The target is a bacterial pseudouridine synthase.

Target sequence: MLATNIKTPSSSAVTHQQNQHDVLLLYKPYGCLSQFTQESGSRWSCLADLIKLPGVYPAGRLDADSEGLLLLTSKGKLQQRLTDPRFGHWRSYWVQVEGTPNQHQLQQLRDGISIQGRQTLPAHVRWLEGDAIPALPERDPPIRFRKTIPTHWLEISLREGRNRQVRRMTAAVGLPTLRLMRCRIDLMDGDPPLSLDGLKPGEWRPVNPSEHKRLMQLLNHQGISSNRRRSRGAGRPGSRHRT

Starting binder sequence: QPQTEAERLFDELIDEYYEWKDRPSVSDDDLERIAEFMRRGKDPGNVEEARALLEALKRRRRQ

Co-folded model of the target and the binder:
């Protein structure tokens, strides 16, 4: 009985909803806007085509031409918490690039590069080969690629979310992105990240009880692990990560 | 943080590439011209070529 102000998410909350639907994970397919309102004249679909529940909103967005993990919630404070750059949640992407990466290009991505006049933060970058390449459904529609130029897969993890950032980064080092999928969102609590496990393209599910507990703990001022909190505040605060 | 003209034009070409790459009407030759420019990177000596390429692409988009 924690809802005392009868504050509902926007005017769309016209009926009583059970708390098991207050946070959802969606495998967003290609060609779907991260919003419930259709754009007039747009070639893209919208979230209303996939999720019929009222009163949930994206916590972070994916571009219409990106795929993968999108979190939705009815709780405005959780939405704010997850998108606040001060907390620097790592987000991991599987990226199919055109061309063959070399170590210089990979290192440029890791160190950060200038896009739109501003340097990107350090990133984690891994070239995925062989069995490390994710077994993904074919994109619908299929990617456009040139058969005479090889494609390769990278995993790129970022703790910032600038506009079309992965696409701009890979293009800037000469490895344009052909397909982009967010595969994980790290809650920074020492447990495994949220992932696409158990979802097919266009499917969504409520978070499970363990995931729900972890997400609610982000809103608890005590919920940060002592190890993680000491790590953030123990050393040289100005030299630690920023978002 | 001031950008050079070459850097600004390079950023614009990246945006044009992604605007065009998913359009069925765009030829592979057009995409190759932009991709080749990207592989050469941000080079001040490329300013006139970048400007010419960007102008040509914007003209075709209006058609």

Every structure and every change in binding described here is a computed prediction, not a measurement.

## Mutant 1

The starting binder is the first parent. With lysine in place of both Gln1 and Tyr17, glutamate in place of Arg23 and isoleucine in place of Met38, is binding tightened or loosened?

Result: Greatly loosened, by the prediction. Lys17 loses the tyrosine's packing against target Pro176, and Glu23 loses a backbone hydrogen bond to target Arg144. Lys1 and Ile38 keep their predecessors' contacts, but no single mutation can be blamed.

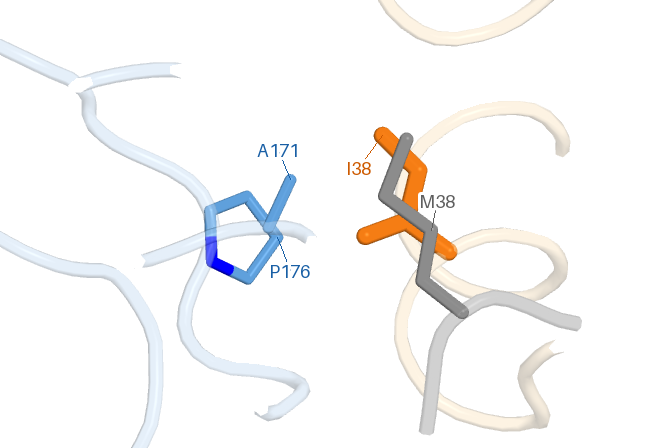
Isoleucine (orange) in place of Met38 (gray), beside target Ala171 and Pro176 (blue). Throughout, dashed lines are the polar contacts of just the one model drawn; some don't hold up in repeat predictions, and the text doesn't count them.

## Mutant 2

Would asparagine in place of Asp11, with tyrosine in place of Met38, count as affinity-maturing?

Result: No, predicted affinity erodes sharply. Asn11 loses the hydrogen bond to the backbone of target Gln116. Tyr38 still rests on target Ala171 and Pro176, though its bulky ring may suit this small nonpolar patch poorly.

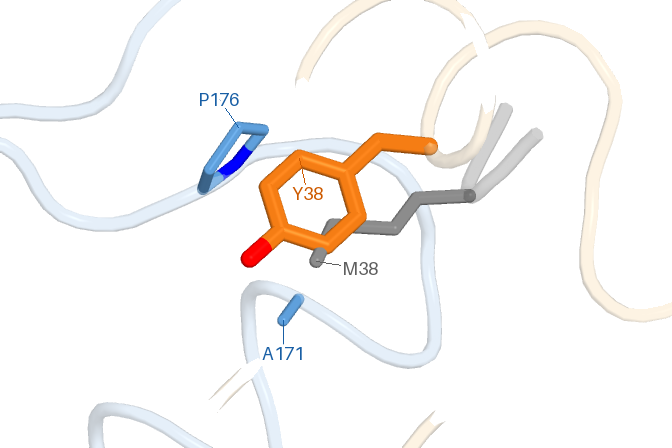
Tyrosine in place of Met38, beside target Ala171 and Pro176.

## Mutant 3

Is it worth putting threonine in place of Tyr17 and isoleucine in place of Leu31?

Result: Probably not; binding is predicted to fall steeply. The binder docks differently, with Thr17 making no lasting contact and residue 31 moving from target Arg144 to Gly174 and Pro176. Both new side chains are beta-branched, which may sit badly in these helical positions.

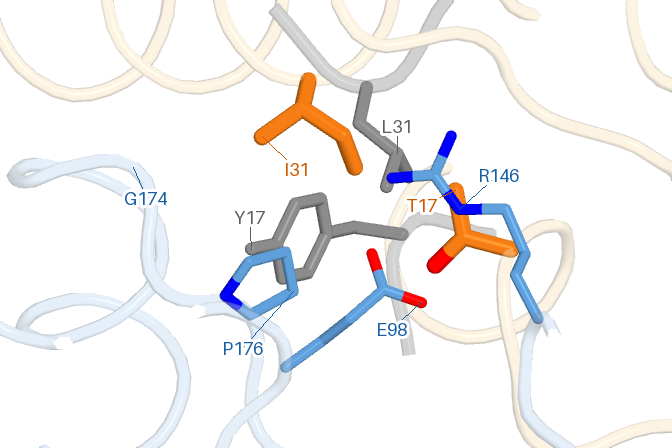
Isoleucine in place of Leu31 and threonine in place of Tyr17, with the parent overlaid on the new pose, near target Glu98, Arg146, Gly174 and Pro176.

## Mutant 4

Could aspartate in place of Glu7 and proline in place of Leu31 cost the binder some grip?

Result: Yes, the predicted grip loosens severely. The mutant cannot be placed reliably on the target. Glu7 has no stable contact in the parent, whereas Leu31 lies against target Arg144, so proline disrupting the second helix is a plausible cause.

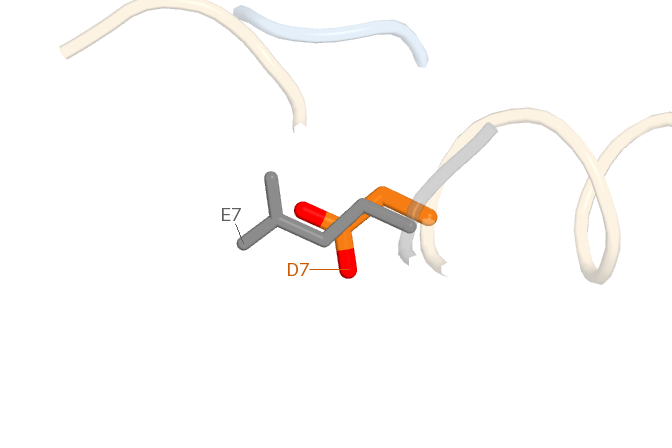
Aspartate in place of Glu7, overlaid on the parent's pose, with no target residue near enough to draw.

## Mutant 5

With tyrosine in place of Asp11, glutamine in place of both Asp22 and Asp28, and alanine in place of Lys42, does binding tighten or loosen?

Result: It is predicted to loosen greatly. No dependable binding arrangement emerges. In the parent, these residues supply hydrogen bonds to target Gln116, Tyr30 and Ser114 and a salt bridge to target Arg144. Removing three acids together may weaken attraction to this arginine-rich surface.

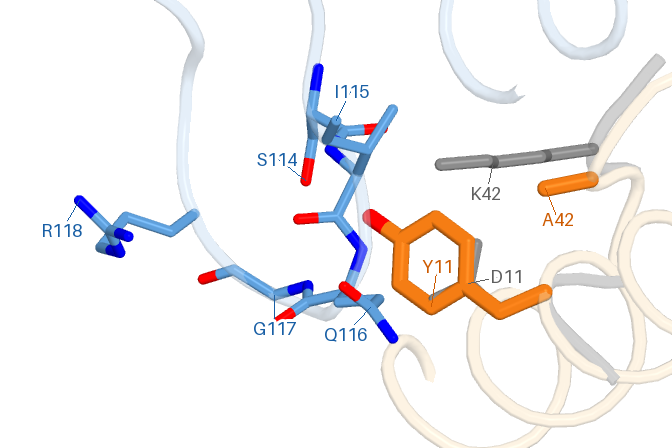
Tyrosine in place of Asp11 and alanine in place of Lys42, overlaid on the parent's pose, near target Ser114 through Arg118.

## Mutant 6

Would asparagine in place of Glu32 and isoleucine in place of Met38 mature affinity?

Result: Yes, predicted affinity improves, and this becomes the parent. Asn32 gives up a salt bridge with target Arg146 but stays against it. Ile38 covers target Ala171 and Pro176 as methionine does, while binder Arg39 gains packing against target Glu98 and Pro176. The second helix may be better seated, although the first loses some contacts.

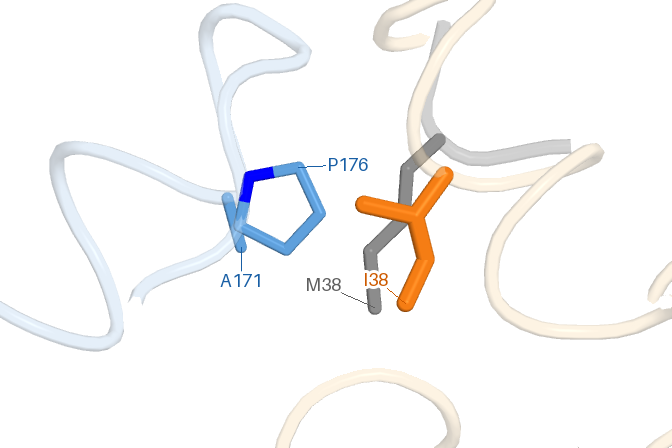
Isoleucine in place of Met38, beside target Ala171 and Pro176.

## Mutant 7

Is isoleucine in place of both Asp11 and Arg39 worthwhile?

Result: Not for binding; little change is expected, and the parent stays. Ile11 loses the hydrogen bond to target Gln116. Ile39 forfeits a salt bridge with target Glu98 but lies against target Ile149 and Pro176. That packing, and a new hydrogen bond from binder Tyr17 to target Glu98, may compensate.

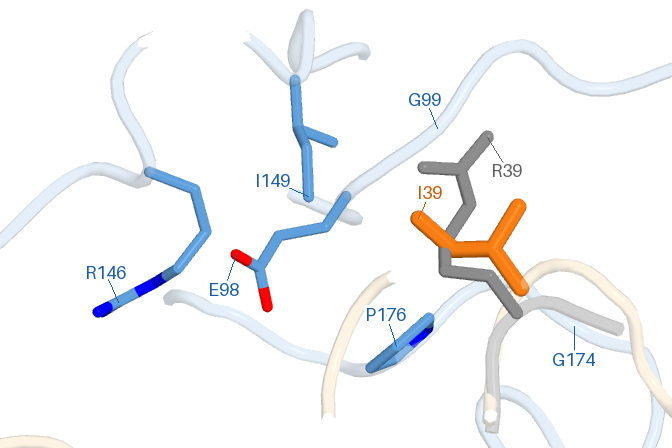
Isoleucine in place of Arg39, near target Glu98, Arg146, Ile149 and Pro176.

## Mutant 8

Could valine in place of Ile14 and alanine in place of Arg61 weaken the binder's grip?

Result: No, the modelled grip tightens, and both mutations carry forward. Val14 still meets target Ala171, while position 61 remains off the interface. Binder Phe10 now settles against target Ala171 and Ala172, and binder Lys42 gains a backbone hydrogen bond with the latter. The smaller valine may let its neighbours approach the target helix.

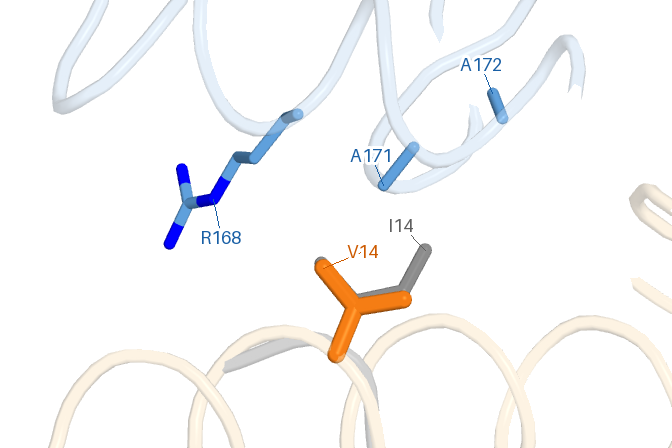
Valine in place of Ile14, near target Arg168, Ala171 and Ala172.

## Mutant 9

With glutamate in place of Asp11 and proline in place of Asp28, is binding tightened or loosened?

Result: Seemingly neither, as modelled, so the parent stays. Glu11 preserves the hydrogen bond to target Gln116. Pro28 loses the salt bridge to target Arg144, perhaps offset by a new one between binder Glu36 and target Arg146.

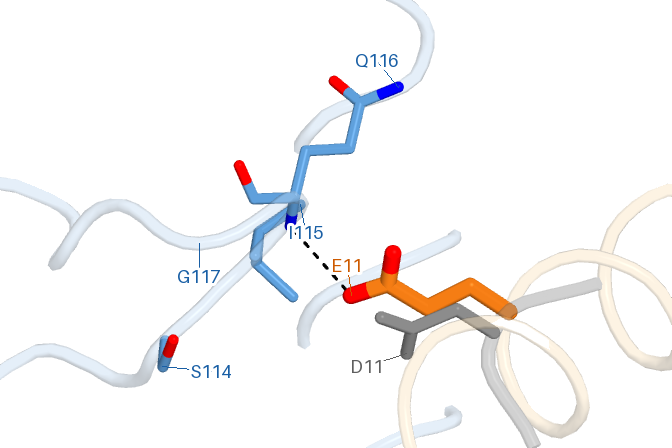
Glutamate in place of Asp11, near target Ser114 through Gly117.

## Mutant 10

Would aspartate in place of both Asn32 and Lys42, lysine in place of Ala35 and isoleucine in place of Arg39 be affinity-maturing?

Result: No, computed affinity drops steeply. Asp32 and Lys35 form salt bridges with target Arg146 and Glu98, respectively, but Lys35 also brings positive charge near that arginine. Ile39 loses the parent's bridge to target Glu98, and Asp42 loses hydrogen bonds to target Ser114 and Ala172. The new charge pairs apparently cannot cover the combined costs.

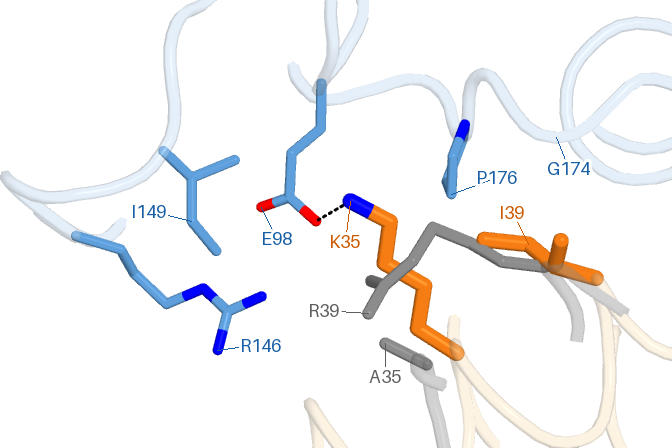
Isoleucine in place of Arg39 and lysine in place of Ala35, with the parent overlaid on the new pose, near target Glu98, Arg146, Gly174 and Pro176.

## Mutant 11

Is it worth trying glutamate in place of Ala35 and asparagine in place of Arg39?

Result: Probably not; a large loss of binding is predicted. The mutant's placement is too uncertain to read contacts from. In the parent, Ala35 touches target Arg146 and Arg39 pairs with target Glu98. Adding an acid while removing that arginine might leave the target glutamate repelling the binder.

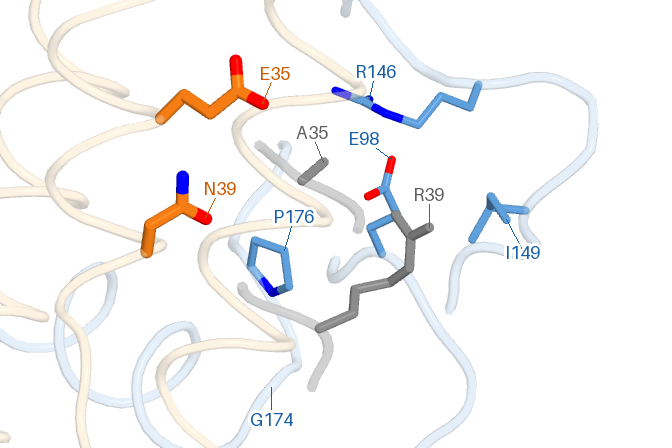
Asparagine in place of Arg39 and glutamate in place of Ala35, overlaid on the parent's pose, near target Glu98, Arg146, Ile149 and Pro176.

## Mutant 12

Could histidine in place of Lys21 and valine in place of Ala35 cost some grip?

Result: Yes, the predicted grip loosens. His21 keeps the backbone hydrogen bond to target Arg144. Residue 35 shifts from target Arg146 to Glu98, which loses its salt bridge with binder Arg39. This suggests that position 35 has little room beyond alanine.

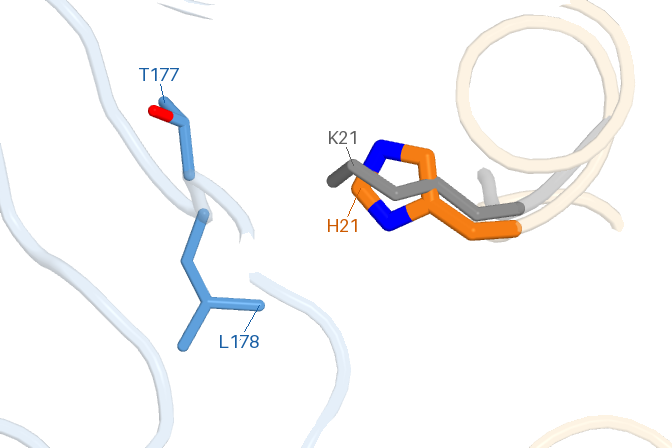
Histidine in place of Lys21, near target Thr177 and Leu178.

## Mutant 13

With glutamate in place of Asp11 and tyrosine in place of Asp22, is binding tighter or looser?

Result: Looser, according to the prediction. Glu11 retains the hydrogen bond to target Gln116. Tyr22 reaches target Tyr30, Arg43, Trp44 and Asp65 but sacrifices a salt bridge with target Arg139. Charge may matter more here than added contact.

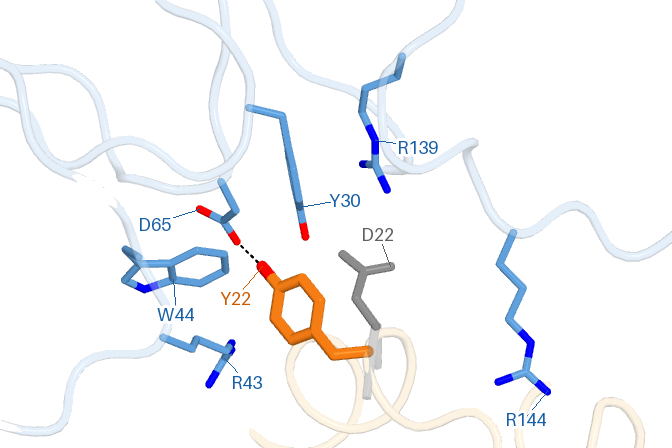
Tyrosine in place of Asp22, near target Tyr30, Arg43, Trp44, Asp65 and Arg139.

## Mutant 14

Would glutamine in place of Lys21, aspartate in place of Glu36, methionine in place of Lys42 and alanine in place of Arg62 mature affinity?

Result: Yes, computed affinity rises, making this the parent. Gln21 removes a positive charge near target Arg139 and adds a hydrogen bond to the backbone of target Thr177. Asp36 gains a salt bridge with target Arg146. These gains may outweigh the hydrogen bonds lost with Met42 and elsewhere, though no mutation is tested alone. Position 62 stays clear of the target.

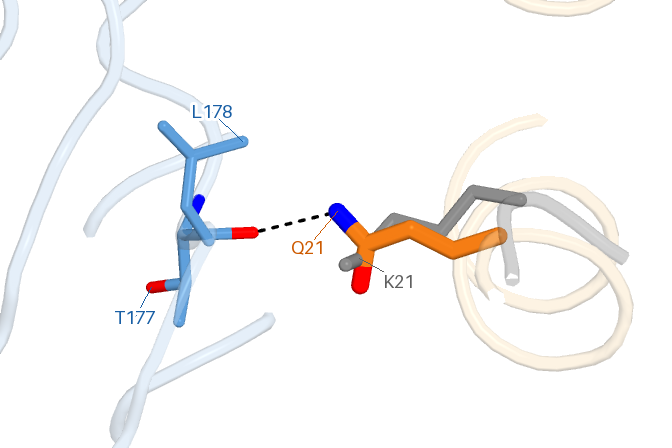
Glutamine in place of Lys21, near target Thr177 and Leu178.

## Mutant 15

On this parent, are glutamate in place of Asp11 and proline in place of Asp28 worth having?

Result: Not for binding; no real change is expected, and neither is kept. Glu11 again holds target Gln116. Target Arg144 loses its salt bridge with binder residue 28 and its hydrogen bonds to the backbone of binder Gln21, Arg23 and Val26. The contacts do not explain why this costs so little.

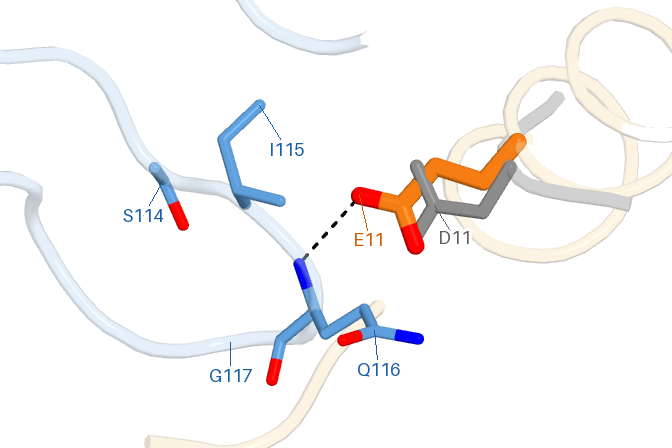
Glutamate in place of Asp11, near target Ser114 through Gly117.

## Mutant 16

Could methionine in place of Gln3 and proline in place of Asp28 loosen the grip?

Result: No, the predicted grip stays about as before, and the parent is retained. Met3 lies against target Gln116 and Gly117, as glutamine does. With Pro28, target Arg144 again loses its salt bridge and backbone partners, though it gains hydrogen bonds with binder Tyr17 and Asn32. That arginine seems able to accept different arrangements.

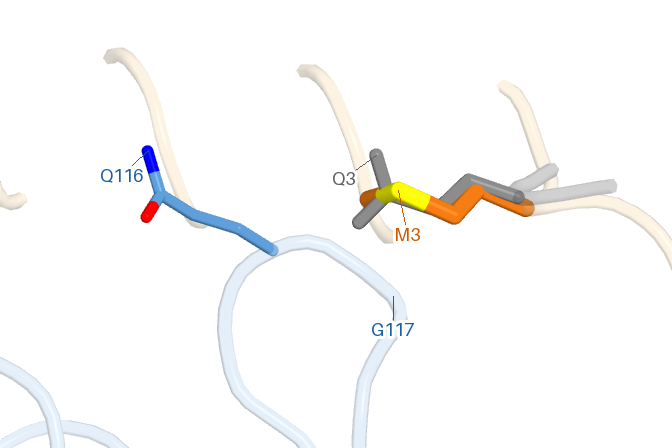
Methionine in place of Gln3, beside target Gln116 and Gly117.

## Mutant 17

With leucine in place of Phe10 and tyrosine in place of Gln21, is binding tightened or loosened?

Result: Greatly loosened, as modelled. Leu10 loses the ring's packing against target Ala171 and Ala172. Tyr21 trades the hydrogen bond to target Thr177 for one to target Glu98, and rests against target Arg144, Arg146 and Leu178. Losing the phenylalanine may be the main cost, but the two mutations are not tested separately.

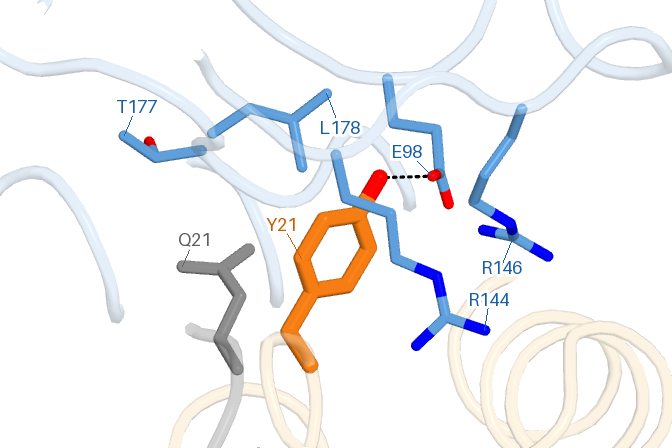
Tyrosine in place of Gln21, near target Glu98, Arg144, Arg146, Thr177 and Leu178.

## What the predictions favor

The best design is mutant 14, which also carries the mutations of mutants 6 and 8 and is predicted to bind far better than the starting binder.

Final sequence: QPQTEAERLFDELVDEYYEWQDRPSVSDDDLNRIADFIRRGMDPGNVEEARALLEALKRRAAQ

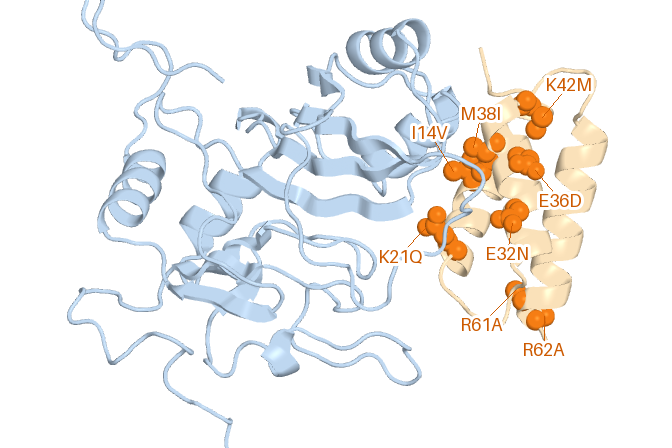
The final complex, with the target pale blue, the binder pale orange and side chains that differ from the start as orange spheres.

The predictions favor a nonpolar center over target Ala171, Ala172 and Pro176, formed by the binder's aromatic Phe10 and compact Val14 and Ile38. Alongside, binder Tyr18 hydrogen-bonds to the backbone of target Arg167 and Thr177, and binder Asp15 pairs with target Arg168, although neither binder position is varied.

Around that center, they favor acidic or neutral polar side chains facing the target's arginines: binder Asp22 and Gln21 near target Arg139, and binder Asn32 and Asp36 at target Arg146. Binder Leu31 and the backbone of the preceding loop hold target Arg144. Binder positions 3, 11, 28, 39 and 42 accept at least some replacements.

The predictions argue against larger residues at binder position 35, tyrosine at 22 or 38, removing several acids at once, and replacing Phe10, Tyr17 or Leu31. Each warning is inferred from mutants carrying more than one mutation.